# Side-chain replacements in a minibinder against phosphoribosyl-AMP cyclohydrolase

A binder to this site on phosphoribosyl-AMP cyclohydrolase from Chlorobaculum parvum must cover nonpolar side chains, carried mostly on loops, while accommodating the polar and charged groups among them. The starting design, a 65-residue minibinder, meets this surface with two helices. All structures and binding outcomes described here come from calculation, not experiment.

Target sequence: MSENQDTQKSFLETVKFDDRGLVPAIVQDHETGKVLMMAWMNLESLKMTLEKKKACYWSRSRNKLWLKGESSGNMQDVHDIMIDCDGDTLLLKVSQKGGACHVGYHSCFYRKTTDGEQMEICDTLMFDPEEVYGKKS

Starting binder sequence: GEIAAQLAETQRHLRLKKRYYRMNERLLKEAKGEPAREEIAMRLESLRAAMKDFKAMIANLKAKQ

Folding the sequences together gives this model.
């Protein structure tokens, strides 16, 4: 009991929340290294994430906890929570089977620009090359 | 050429998002419980934003043809 409490306080005490009580979280695919999304967490969502090992965020627009994929069942399993050198940014290493993006892409970073003028779509809808091509032998 | 191919691809994605939007509208009407309704509502908001962005990308590409 006290050991778990002391350990959790130590990590949580390291996190520097901003003046809104939030910390940004970069979310990365544990296996591929792909950056999937960025979201915000408050203390409550971070505690829930640690307890459930499932990513729980804070929805700024809805002012509510957001357990990612709760209704669909396509949650993000959290393998690691990393913290930056200043303690004000988190990196979550997750496994997900579906897309991270609400609009159906694997990553929320599905648009790119090289020249700063034109955008192009650079991700596919729920397409996993490892599932299709990764088993060639 | 390259602009035409990019335009066609972007238009294809817009059509797919419109279908996905309509599917989620039906799911919202049938959803049971507040967590499911909230998740679908967030998805609809994100889909509206994405479709607006894709329409702007299409308009820009058409101006370059």
């Amino acid at each position: 009991m006290s050991e778990n409490q002391d350990t959790q306080k130590s990590f949580l005490e390291t996190v520097k929340f901003d003046d809104r009580g939030l910390v940004p979280a970069i979310v990365q695919d544990h296996e591929t290294g792909k950056v999937l999304m960025m979201a915000w967490m408050n203390l409550e969502s971070l505690k829930m994430t640690l307890e459930k090992k499932k990513a729980c965020y804070w929805s700024r627009s809805r002012n509510k906890l957001w357990l990612k994929g709760e209704s669909s069942g396509n949650m993000q399993d959290v393998h690691d929570i990393m913290i930056d050198c200043d303690g004000d940014t988190l990196l979550l290493k997750v496994s997900q089977k579906g897309g991270a993006c609400h609009v159906g892409y694997h990553s929320c970073f599905y648009r790119k620009t090289t020249d700063g003028e034109q955008m192009e779509i650079c991700d596919t809808l729920m397409f996993d090359p490892e599932e299709v091509y990764g088993k060639k032998s | 050429g390259e602009i035409a191919a990019q335009l066609a691809e972007t238009q294809r994605h817009l059509r797919l998002k419109k279908r996905y939007y309509r599917m989620n509208e039906r799911l919202l009407k049938e959803a049971k419980g507040e967590p499911a309704r909230e998740e679908i509502a967030m998805r609809l908001e994100s889909l509206r934003a994405a479709m607006k962005d894709f329409k702007a990308m299409i308009a820009n590409l058409k101006a370059k043809q």

Each candidate is made from, and compared with, the best design so far, called the template. All replacements are in the binder.

## E38I+S46G+L47M

On helix 2, Glu38 forms a salt bridge with target Lys64, Ser46 lies against target His102, and Leu47 against target Val103. The candidate is a poorer predicted binder and is set aside. It has no reliable bound model. Glycine may destabilize the helix, but its effect cannot be separated from the others.

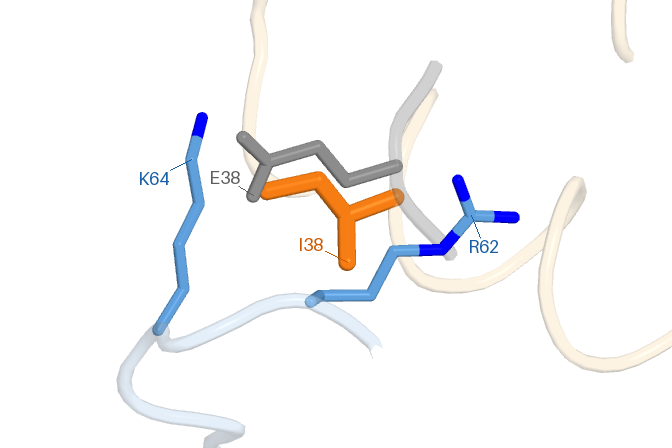
E38I near target Arg62 and Lys64, with the old side chain gray, the new one orange and target residues blue. Here and below, any dashes link polar atoms that lie close in one sampled model; the discussion ignores those that don't recur across predictions.

## L27F+A36E+R43A

Leu27 on helix 1 makes no lasting target contact, while on helix 2 Ala36 grazes target Ser71 and Arg43 rests on target His102. Predicted binding is weaker, and the starting design remains the template. The binding arrangement is uncertain, though shortening Arg43 plausibly removes useful packing.

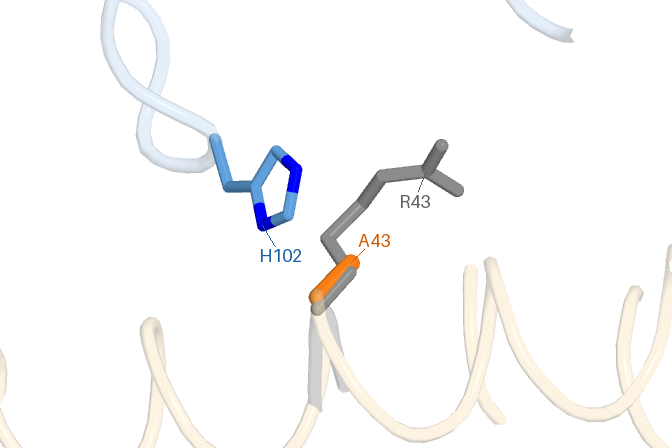
R43A beside target His102, with the old binder superimposed on the new pose.

## K17L+E38I+F54H

Lys17 on helix 1 hydrogen-bonds to the backbone of target Val103 and touches that residue and target Tyr105. Glu38 pairs with target Lys64, and Phe54 covers target Tyr105, Tyr110 and Ile121. Predicted affinity increases, and this candidate becomes the template.

Leu17 now contacts target Val103 and Leu125, and Ile38 meets target Arg62. His54 hydrogen-bonds to target Tyr105 and keeps the packing there and on Ile121, but loses Tyr110. Leucine may suit its nonpolar neighbors better than a charged lysine does, although no single replacement can be credited.

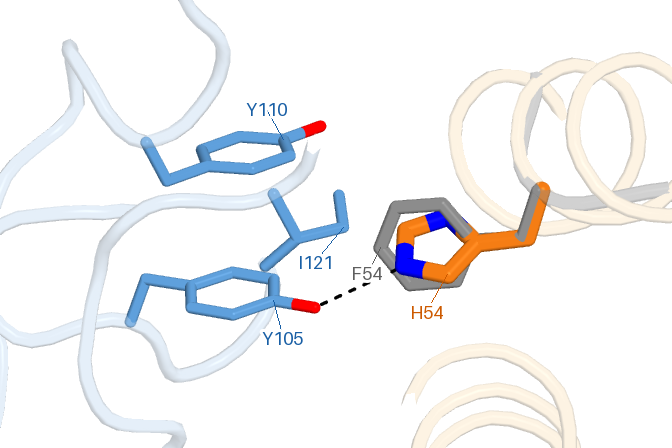
F54H among target Tyr105, Tyr110 and Ile121, with the old binder superimposed on the new pose.

## E39H+L47Y+H54I

Along helix 2, Glu39 hydrogen-bonds to target Ser71 and Ser72, Leu47 touches target Val103, and His54 bonds to target Tyr105. The combination is predicted to be severely damaging and is discarded. No dependable complex emerges. Losing the carboxylate that serves the serines, or crowding the valine with tyrosine, could be responsible.

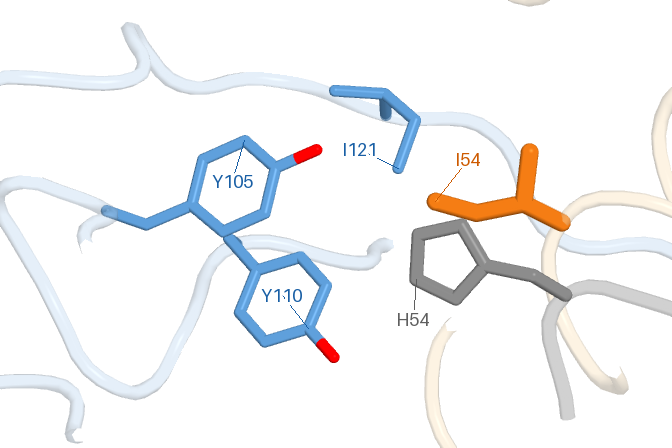
H54I with target Tyr105, Tyr110 and Ile121.

## Q6R+A36E

Gln6 on helix 1 hydrogen-bonds to target Glu120, and the backbone of Ala36 to target Ser71. The pair is predicted to be tolerated, without clear gain, so the template stands. Arg6 forms a salt bridge with target Glu120, whereas Glu36 holds no steady contact. Gain and loss may cancel, or both may be small.

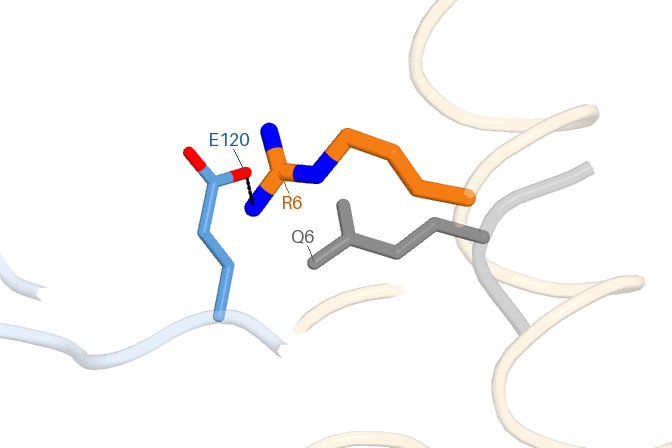
Q6R opposite target Glu120.

## Y20H

Tyr20 on helix 1 lies against target Val103 and Phe127. Predicted affinity is essentially unchanged, and tyrosine is retained. His20 keeps these contacts and adds hydrogen bonds to the target's Val103 backbone and Tyr133, while binder Ile38 and His54 lose packing. The new bonds may only repay those losses and the cost of shedding water.

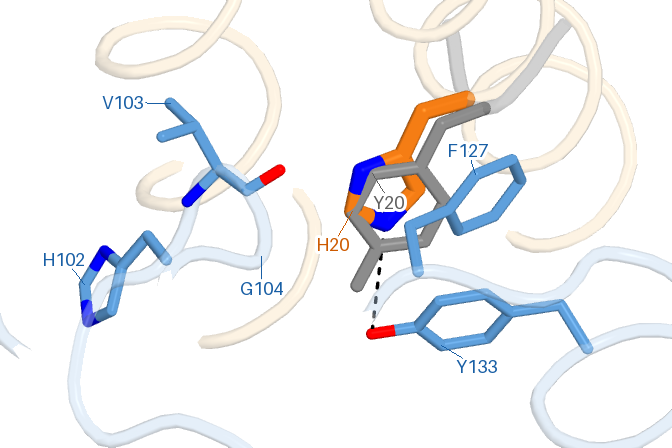
Y20H with target His102, Val103, Gly104, Phe127 and Tyr133.

## H13M

His13 on helix 1 hydrogen-bonds to target Tyr105 and sits against that ring and target Leu125. Predicted binding is far weaker, so histidine stays. The candidate cannot be placed on the target with confidence. Methionine offers neither a flat ring nor comparable hydrogen bonding, which suggests that one or both anchor this helix.

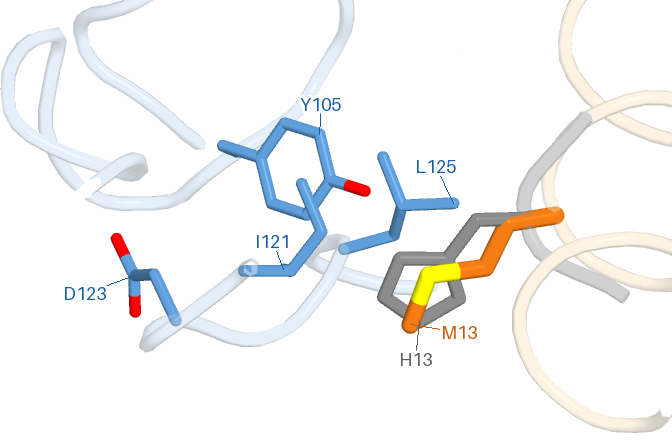
H13M with target Tyr105, Ile121, Asp123 and Leu125.

## Q6A+H13I+D53Y

Gln6 and His13 hydrogen-bond to target Glu120 and Tyr105, respectively, and Asp53 on helix 2 forms a salt bridge with target Arg111. This candidate is a much poorer predicted binder and is dropped. Its contacts cannot be reliably assigned. Given H13M, removing the histidine could suffice, though the other lost polar groups may contribute.

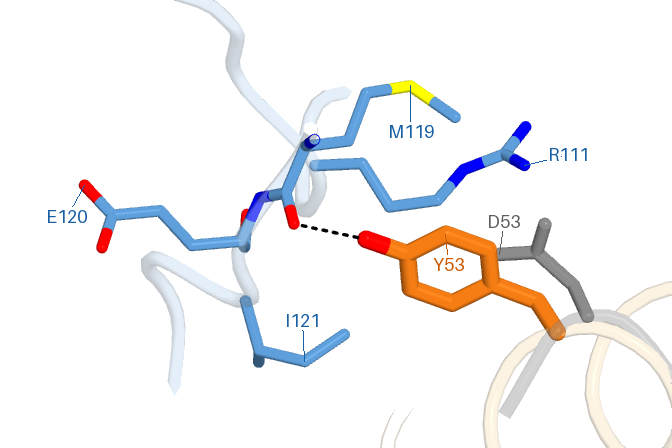
D53Y with target Arg111, Met119, Glu120 and Ile121.

## Y20Q

Glutamine takes the place of the Tyr20 ring, which spans target Val103 and Phe127. Predicted affinity decreases, leaving the template as it is. Gln20 touches only target Phe127, and binder Leu17 loses target Leu125, although binder Arg12 gains a salt bridge to target Asp128. Since histidine is tolerated here, a ring appears useful for covering the valine.

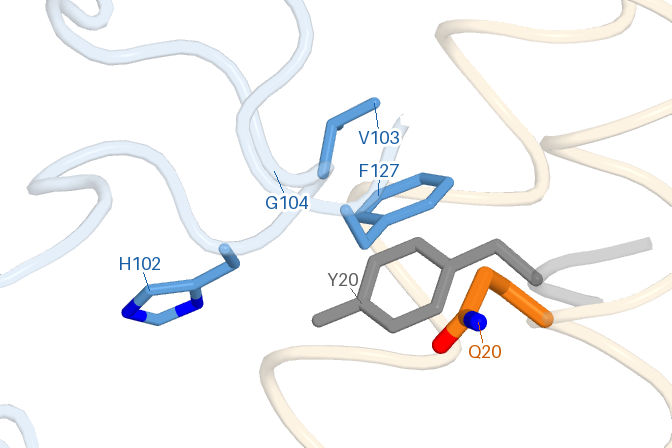
Y20Q with target His102, Val103, Gly104 and Phe127.

## R19I+I38Q

Arg19 on helix 1 leans on target Pro129, and Ile38 on target Arg62. Predicted binding is about the same, and neither replacement is adopted. Neither new side chain engages the target steadily, while binder Arg12 gains salt bridges to target Asp128 and Glu131. The lost contacts may be minor, or the new charge pairs may compensate.

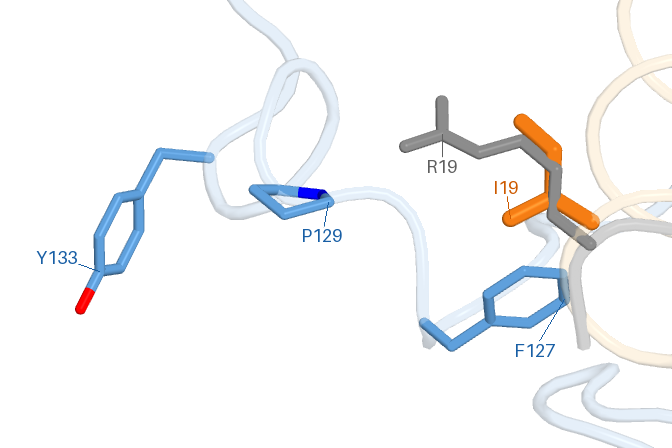
R19I near target Phe127, Pro129 and Tyr133.

## S46V

In the template, Ser46 only brushes target His102 and Val103. The replacement is predicted to be damaging, and serine is kept. Val46 contacts both residues more fully, but binder Ile38 loses target Arg62. The added packing does not explain the result; valine's branched side chain may fit the helix poorly or shift it against the loop.

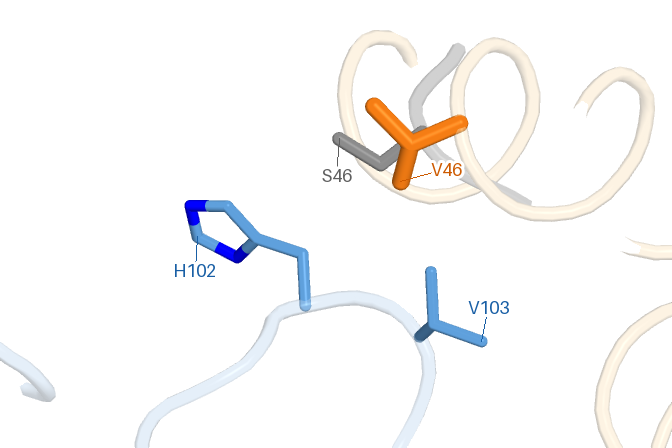
S46V beside target His102 and Val103.

## H54F

His54 hydrogen-bonds to target Tyr105 and touches it and target Ile121; this replacement restores the starting residue. Predicted affinity increases slightly, and the candidate becomes the template. Phe54 gives up the hydrogen bond but regains target Tyr110, so nonpolar coverage seems marginally more valuable here. The earlier gain therefore probably comes from K17L, E38I or both.

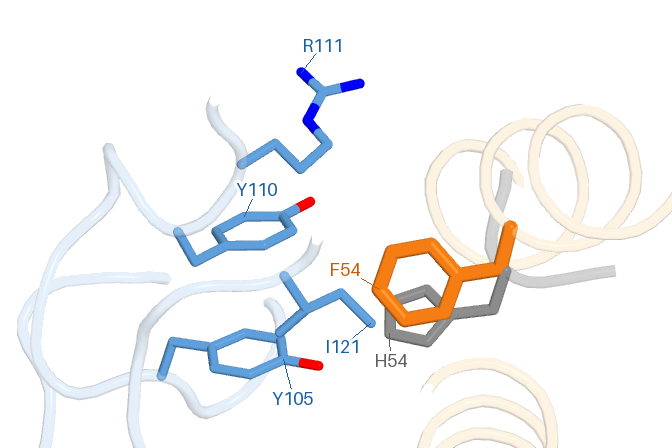
H54F with target Tyr105, Tyr110, Arg111 and Ile121.

## Q6R+M23E

Gln6 hydrogen-bonds to target Glu120, while Met23, also on helix 1, has no persistent target contact in this template. The pair is predicted to be advantageous, and both are carried forward.

Arg6 forms a salt bridge with target Glu120, and Glu23 finds no steady partner. Elsewhere, binder Leu16 gains target Phe127 and binder Arg12 pairs with target Glu131, although binder Glu9 also approaches that like charge. The Arg6 salt bridge may help, but it also forms in Q6R+A36E without net benefit. Either A36E masks its value there, or M23E contributes indirectly here.

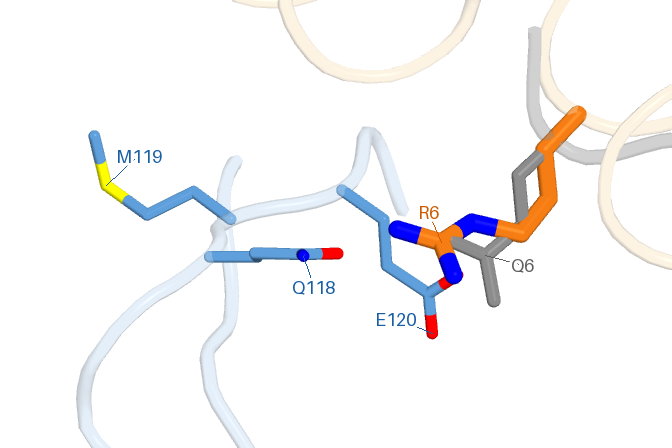
Q6R with target Gln118, Met119 and Glu120.

## H13L+L17Y+I38E

His13 bonds to target Tyr105 and also touches target Ile121 and Leu125. Leu17 sits among target Val103, Leu125 and Phe127, and Ile38 meets target Arg62. Predicted affinity decreases sharply, and the template is retained. No trustworthy bound structure results. Loss of His13 is again a likely cause, and tyrosine may be too large for position 17.

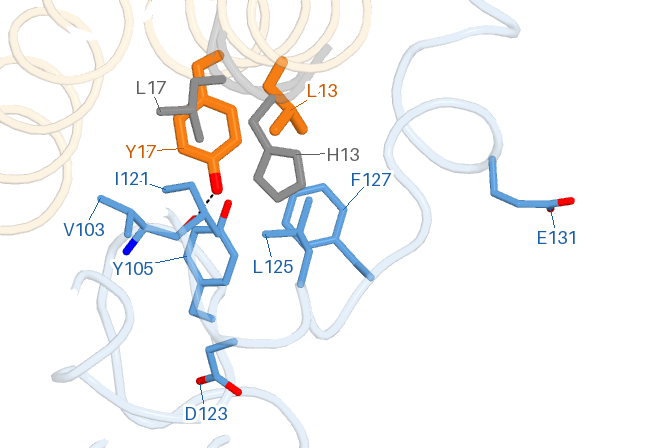
H13L and L17Y with target residues including Val103, Tyr105, Ile121, Leu125 and Phe127.

## Q6R+K17L+M23E+E38I

The best design overall carries these four replacements. It is a far better predicted binder than the starting design, although confidence in its modelled interface is moderate.

Final binder sequence: GEIAARLAETQRHLRLLKRYYRENERLLKEAKGEPARIEIAMRLESLRAAMKDFKAMIANLKAKQ

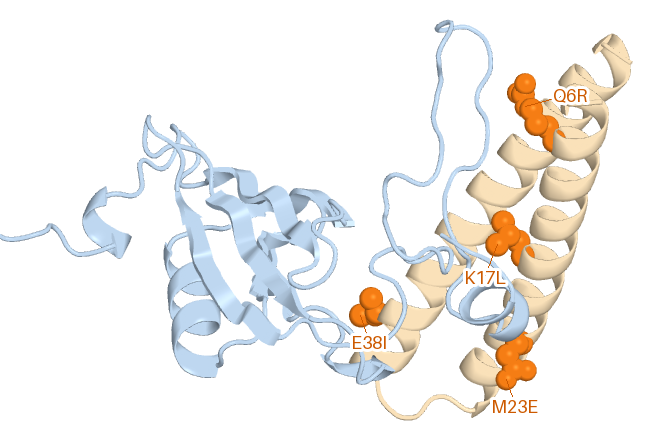
The final complex, with the target pale blue, the binder pale orange and side chains that differ from the start as orange spheres.

The predictions favor a largely nonpolar center built around binder His13, which hydrogen-bonds to target Tyr105. Leu17 and a ring at position 20, either tyrosine or histidine, cover target Val103 and Phe127. At position 54, phenylalanine is slightly preferred to histidine against target Tyr105, Tyr110 and Ile121.

Around this center, the favored design pairs Arg6 with target Glu120, Glu39 with target Ser71 and Ser72, and Asp53 with target Arg111. It also rests Ile38 on target Arg62, though none of these positions is tested alone.

The predictions argue most strongly against replacing His13 with an aliphatic residue, and also against glutamine at position 20 and valine in place of the small Ser46. Extra hydrogen bonds or closer packing do not by themselves bring stronger predicted binding.